User: The target is an HMA domain-containing protein from unclassified Spirochaetota, possibly just one domain of it: MGHCSGCDGNCSGESCDTHSHGDCGGCEDITLTIKNFSQEAGRASLKMLSRFTAVKKSRLSGNKLLFKLASPSEITRIKSFLKDKGIQLV

The starting binder is a nanobody: QVQLVESGGGLVQPGGSLRLSCAASGFTLDDYIMGWFRQDPGKEREFVAALVAEIDETAYADSVKGRFTISRDNAKNTLYLQMNNPKPEDTAVYYCARSGGSLNDYLRGNADYWGQGTQVTVSS

Predicted complex (target, then binder):
């Protein structure tokens, strides 16, 4: 499975995710690991991530959330929000 | 039963202001993406503004940034669009829309429920 680099609409490798609109040039690639993973926690996390304007191309790979982040300062707010909703992160 | 009822449309002068309301029933605004779209006759519906109240996130079309503000009043379960400094090109039917999906899909016009629309006309 390939990683998407940058936010210019290019993705290397076979499908990296369920496609989302709007790639982000200069985005950071983020990986967060869900502790005590369940499919429900994974789906809920993707749904929550999909509502942040700074989050691009989010997907679930096993117990890992993978996404591109357009604003690095947002990671703290995103982690706090996931924790508040009961998502445990490693 | 989910309902969205827009109001507050009408005639406005360029440089004036107008506030649209969308009264929601059957659900809580905080659980969904809420926003506004608009449509000129003969054109595709166009995204205007979105609010994800749960995470205090907003998004605006480039054409309205700095002029329009989306907000809500949870006590009234009502969404607002404050239209400041409207221009003739803002003339359209404005629709309130709800989605339980992703923001990117919403920005492309995919919503679960739509209101009836309210006409805004900006005189030239």

How does it sit on the target?

Advisor: It has no reliably predicted placement, so this first baseline offers no contacts to read. All structures and binding outcomes here are predictions from a modeled interface, not measurements. Residues are numbered sequentially along each chain, not by an antibody scheme.

User: What do S102D and N104P do in the binder's CDR3?

Advisor: The predicted effect is negative. They add a charge and stiffen the backbone, but with the binder unplaced both before and after, contacts cannot explain the drop.

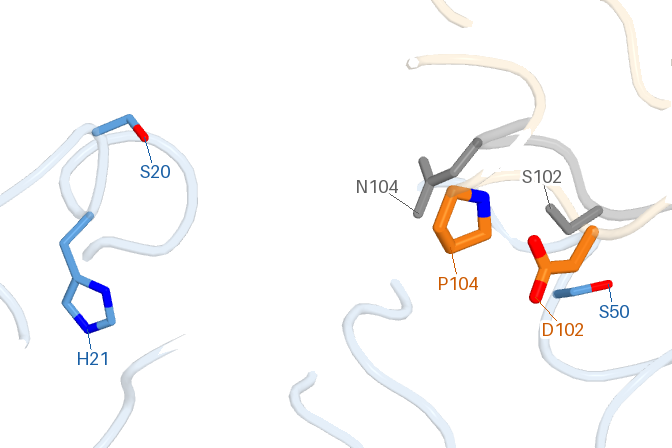
Binder changes S102D and N104P near target S20, H21 and S50, with old side chains gray, new ones orange and target residues blue. Here and below, any dashes link polar atoms that lie close in one sampled model; the text follows the consensus of the predictions, so the two can differ.

User: And S99M with R108L, also in CDR3?

Advisor: Predicted affinity falls. The loop becomes more hydrophobic and loses a positive charge, yet still finds no dependable position. The starting design remains the baseline.

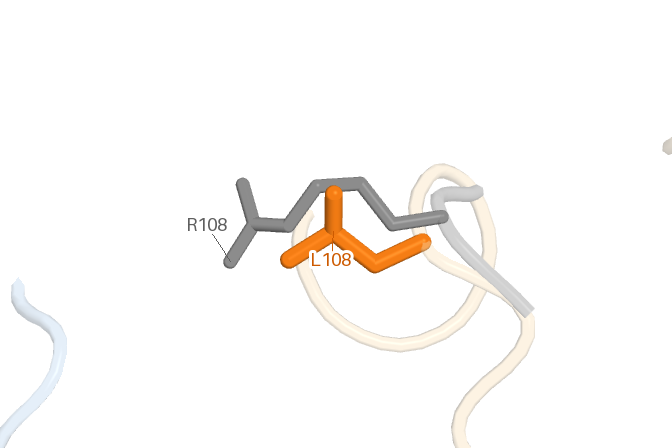
Binder change R108L, with the old binder laid onto the new pose and no target residue close enough to draw.

User: What about I55V in CDR2 with L103Y in CDR3?

Advisor: This pair is expected to enhance affinity greatly, and a well-defined pose appears. Binder V55 nestles against target R51, F52 and F81, with a backbone hydrogen bond to target R77. Binder Y103 rests on target T53 and hydrogen-bonds to target S50, backbone to backbone. Valine plausibly suits that aromatic patch, though neither change can take the credit alone. Both enter the baseline.

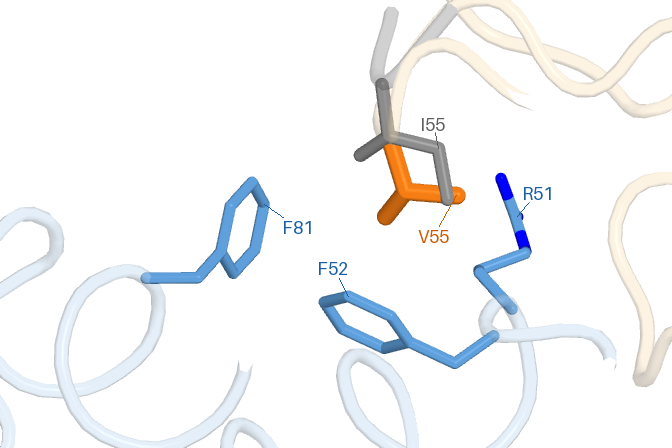
Binder change I55V beside target R51, F52 and F81, with the old binder laid onto the new pose.

User: How does N104Q in CDR3 fare?

Advisor: It is predicted to improve binding. Binder N104 hydrogen-bonds to the backbone of target V55, whereas Q104 lies against target K56 in a shifted pose. The extra methylene may help it reach along the lysine while keeping a polar tip. The baseline now includes Q104.

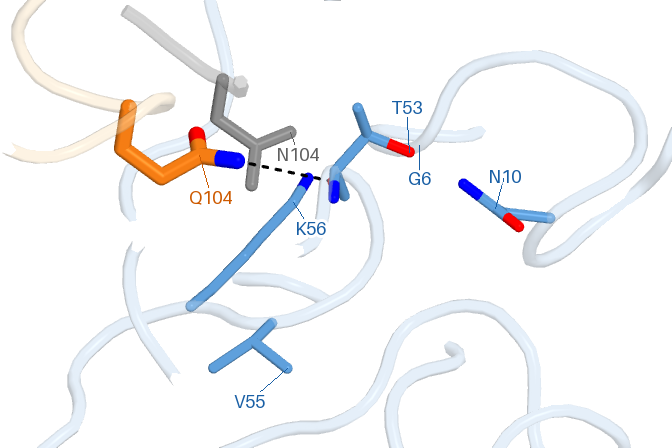
Binder change N104Q with target G6, N10, T53, V55 and K56.

User: Suppose D31T in CDR1 comes with S99T in CDR3?

Advisor: Predicted affinity falls sharply. In the baseline, binder D31 makes a backbone hydrogen bond to target R51, which binder S99 just grazes. With the two branched threonines, the placement becomes uncertain, and either could be responsible.

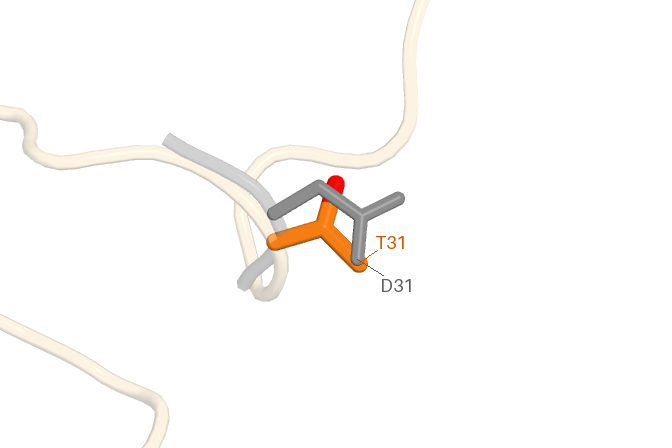
Binder change D31T, laid onto the earlier design's pose, with no target residue close enough to draw.

User: What happens with G100L and L107P in CDR3?

Advisor: The predicted effect is strongly negative. Binder G100 has a backbone hydrogen bond to target R51, and binder L107 leans on target T18, but the new design has no trustworthy pose. Leucine might crowd the arginine, or proline might distort the loop.

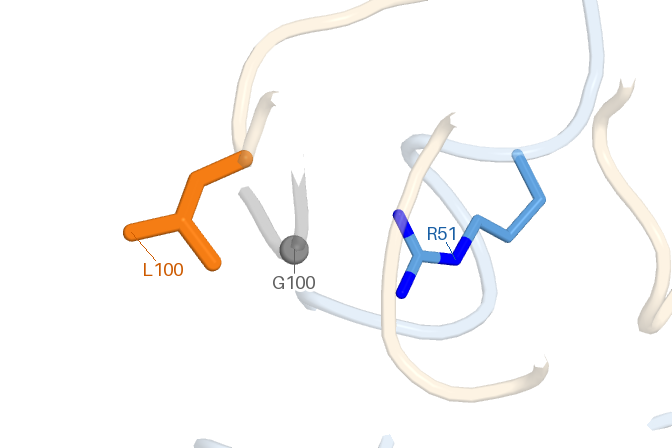
Binder change G100L beside target R51.

User: And E54Y in CDR2 with S102Q in CDR3?

Advisor: They are predicted to impair binding severely. The baseline has a salt bridge from binder E54 to target R51, with binder S102 against target S50, while this design cannot be placed reliably. Tyrosine cannot replace glutamate's charge, a plausible cause, although the larger glutamine may contribute.

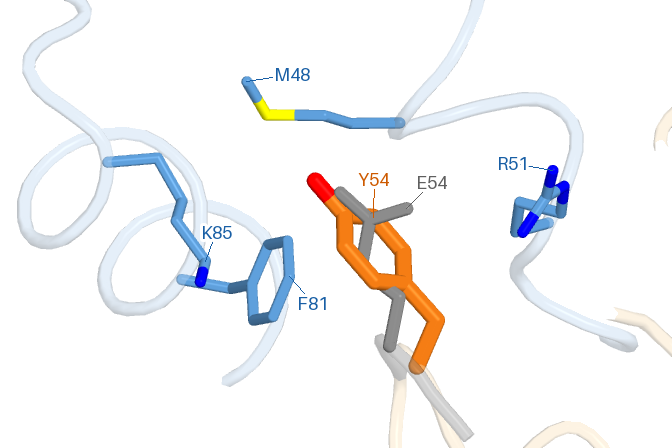
Binder change E54Y among target M48, R51, F81 and K85.

User: What does S99K do by itself?

Advisor: It is expected to reduce affinity greatly. Binder S99 brushes target R51, but K99 makes no consistent target contact, and the pose moves. A long, positive side chain may fit poorly near that arginine, though the contacts do not establish why.

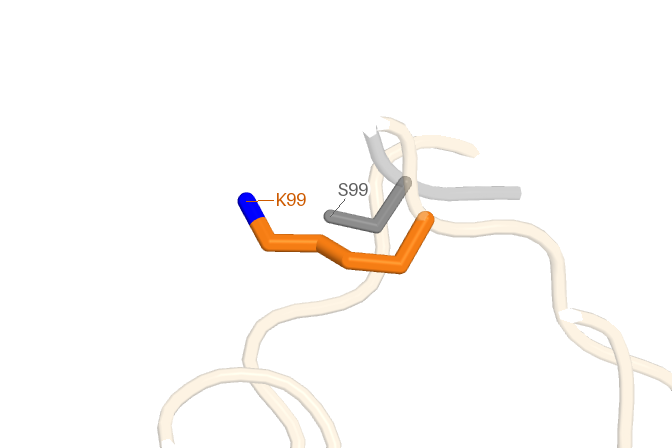
Binder change S99K, with no target residue close enough to draw.

User: How about Y32F in CDR1?

Advisor: Predicted affinity is essentially unchanged. Either ring only skims target R51, although the pose shifts, so the hydroxyl seems to contribute little. The baseline keeps Y32.

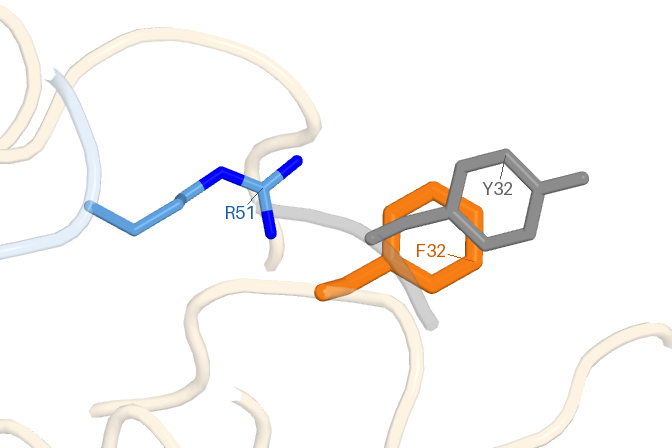
Binder change Y32F beside target R51.

User: What if Y32F comes with its neighbor I33D?

Advisor: Now the predicted effect is strongly negative, and the pose is no longer well defined. In the baseline, binder Y32 grazes target R51 and binder I33 presses against it. Since Y32F alone is neutral, I33D is the likely cause. Aspartate complements arginine's charge, but this spot may need nonpolar contact instead.

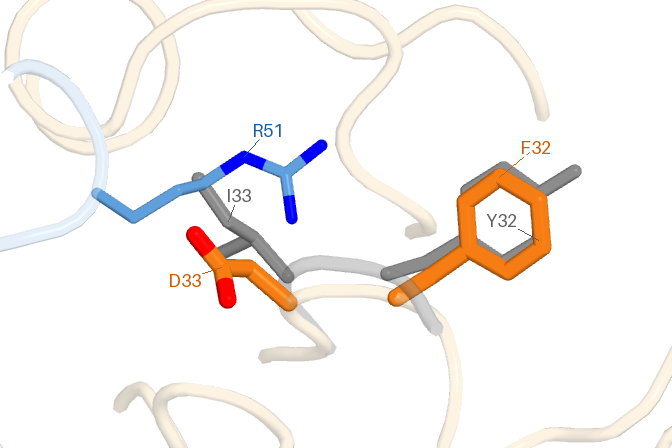
Binder changes Y32F and I33D near target R51, laid onto the earlier design's pose.

User: And I33L in CDR1 with Y103L in CDR3?

Advisor: Predicted affinity falls steeply. Binder I33's contact with target R51 and binder Y103's with target S50 and T53 give way to an uncertain placement. Leucine is hydrophobic but may match neither isoleucine's branching nor tyrosine's flat ring; the two effects cannot be separated.

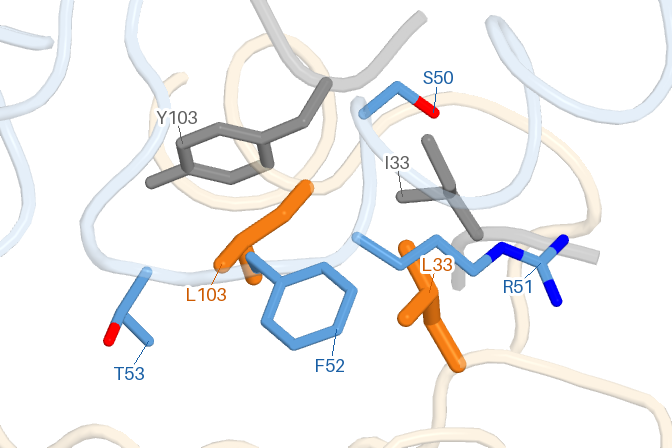
Binder changes I33L and Y103L with target S50, R51, F52 and T53.

User: What about Y103S alone?

Advisor: It is predicted to impair binding greatly. Binder S103 keeps the backbone bond to target S50 and the contact with target T53, even adding a hydrogen bond to target R51's backbone. However, the pose shifts and binder E57 no longer rests against target T53. The ring may support the surrounding interface in a way that an extra hydrogen bond cannot replace.

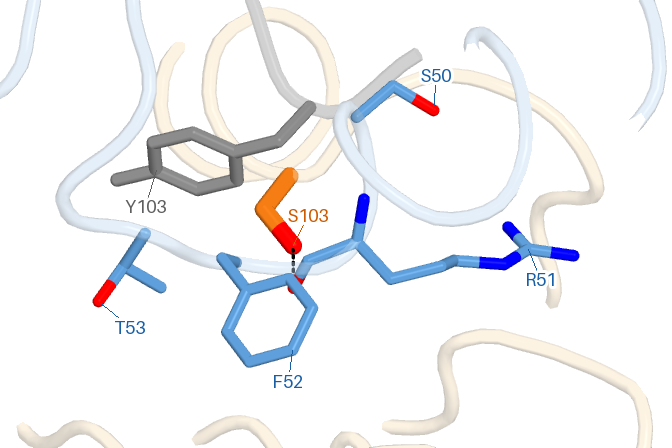
Binder change Y103S with target S50, R51, F52 and T53.

User: How do E54D in CDR2 and S99F in CDR3 fare?

Advisor: A large fall in affinity is predicted, with no dependable pose. Aspartate keeps the charge of binder E54 but may be too short for its salt bridge to target R51. Alternatively, phenylalanine may be too bulky where binder S99 only brushes that arginine.

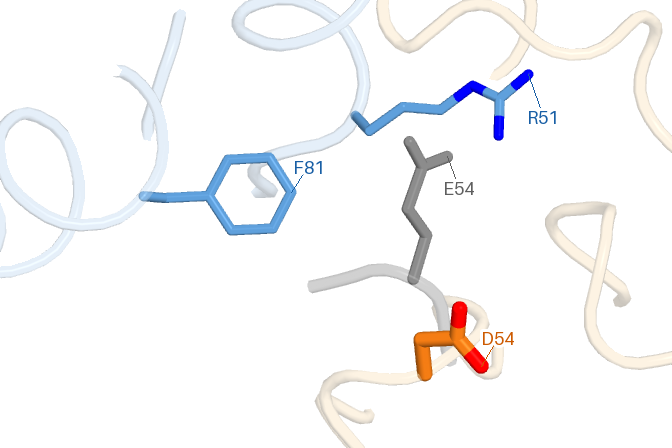
Binder change E54D near target R51 and F81, laid onto the earlier design's pose.

User: And D31H alone in CDR1?

Advisor: This change is expected to reduce affinity sharply, and the binder's position becomes uncertain. Binder D31's hydrogen bond to target R51 uses its backbone, which histidine also has, so that contact does not explain the result. Aspartate's charge or its influence on loop shape might matter.

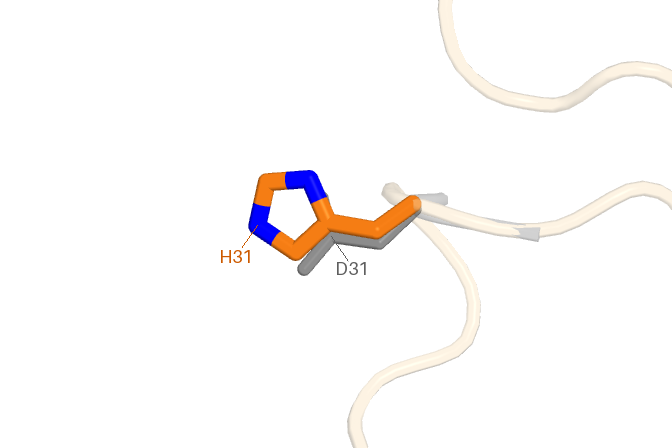
Binder change D31H, laid onto the earlier design's pose, with no target residue close enough to draw.

User: What do S102G and L107K do in CDR3?

Advisor: The predicted effect is positive. As the pose shifts, binder position 107 trades leucine's contact with target T18 for lysine's salt bridge to target D8. Binder G102 only grazes target S50, where serine sits against it. The charge pair is a plausible gain, but glycine's flexibility could also help. Both changes join the baseline.

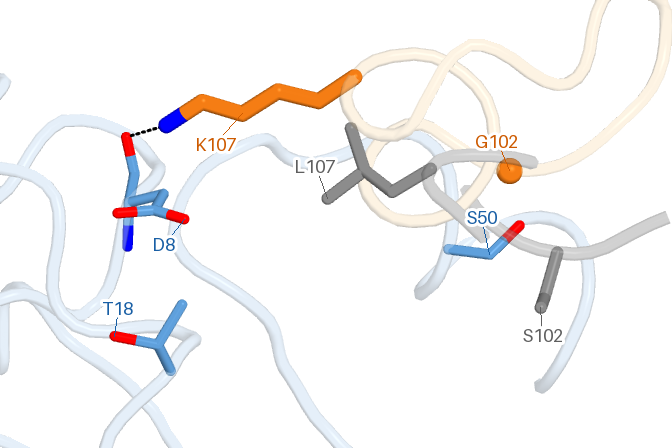
Binder changes S102G and L107K with target D8, T18 and S50.

User: What about I33V in CDR1 with Y103P in CDR3?

Advisor: Predicted affinity falls a long way, and no reliable placement remains. Valine offers less surface than binder I33 to target R51. Proline removes binder Y103's aromatic ring and its backbone NH, which could disrupt the contacts with target S50 and T53. Either change may be responsible.

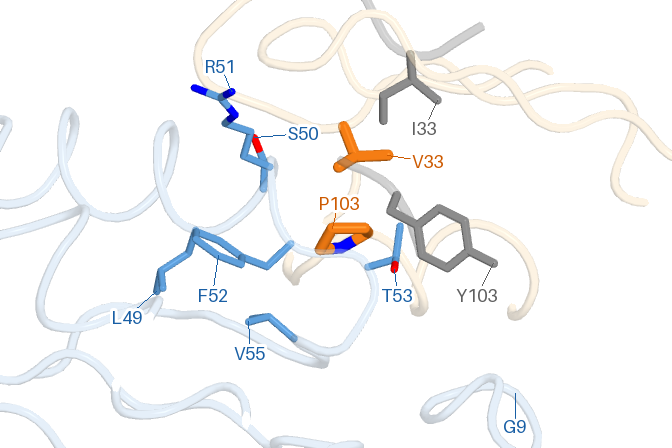
Binder changes I33V and Y103P with target G9, L49, S50, R51, F52, T53 and V55.

User: Which design is best overall?

Advisor: The one carrying I55V, S102G, L103Y, N104Q and L107K, which has a confidently modeled interface and far higher predicted affinity than the start: QVQLVESGGGLVQPGGSLRLSCAASGFTLDDYIMGWFRQDPGKEREFVAALVAEVDETAYADSVKGRFTISRDNAKNTLYLQMNNPKPEDTAVYYCARSGGGYQDYKRGNADYWGQGTQVTVSS

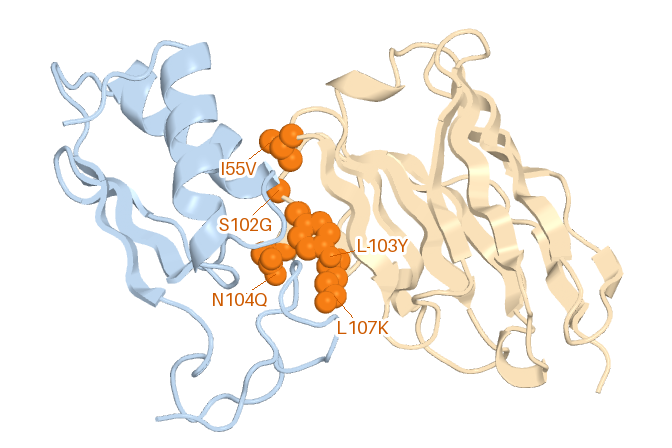
The whole final complex, with the target pale blue, the binder pale orange and side chains that differ from the start as orange spheres.

User: So what does this target want from a binder?

Advisor: The predictions favor surrounding the target's helical R51. Binder I33, V52 and V55 supply nonpolar contact, E54 a salt bridge, and G100 and G101 backbone hydrogen bonds. Binder V55 also covers target F52 and F81. Binder E57 hydrogen-bonds to target T53 and forms a salt bridge with target R77, though it lies near the like-charged target E74.

Along the target's loops, the predictions favor aromatic binder Y103 against T53, with its backbone bonded to nearby S50. They also favor polar binder Q104, which hydrogen-bonds to the backbone of target T53 and V55 while lying against K56. Positive binder K107 opposite target D8 is favored together with G102.

They argue against serine at binder position 103, lysine at 99, histidine at 31 and probably aspartate at 33. Replacing binder E54 or G100, or putting proline in CDR3, also looks unfavorable, though that evidence comes only from paired changes.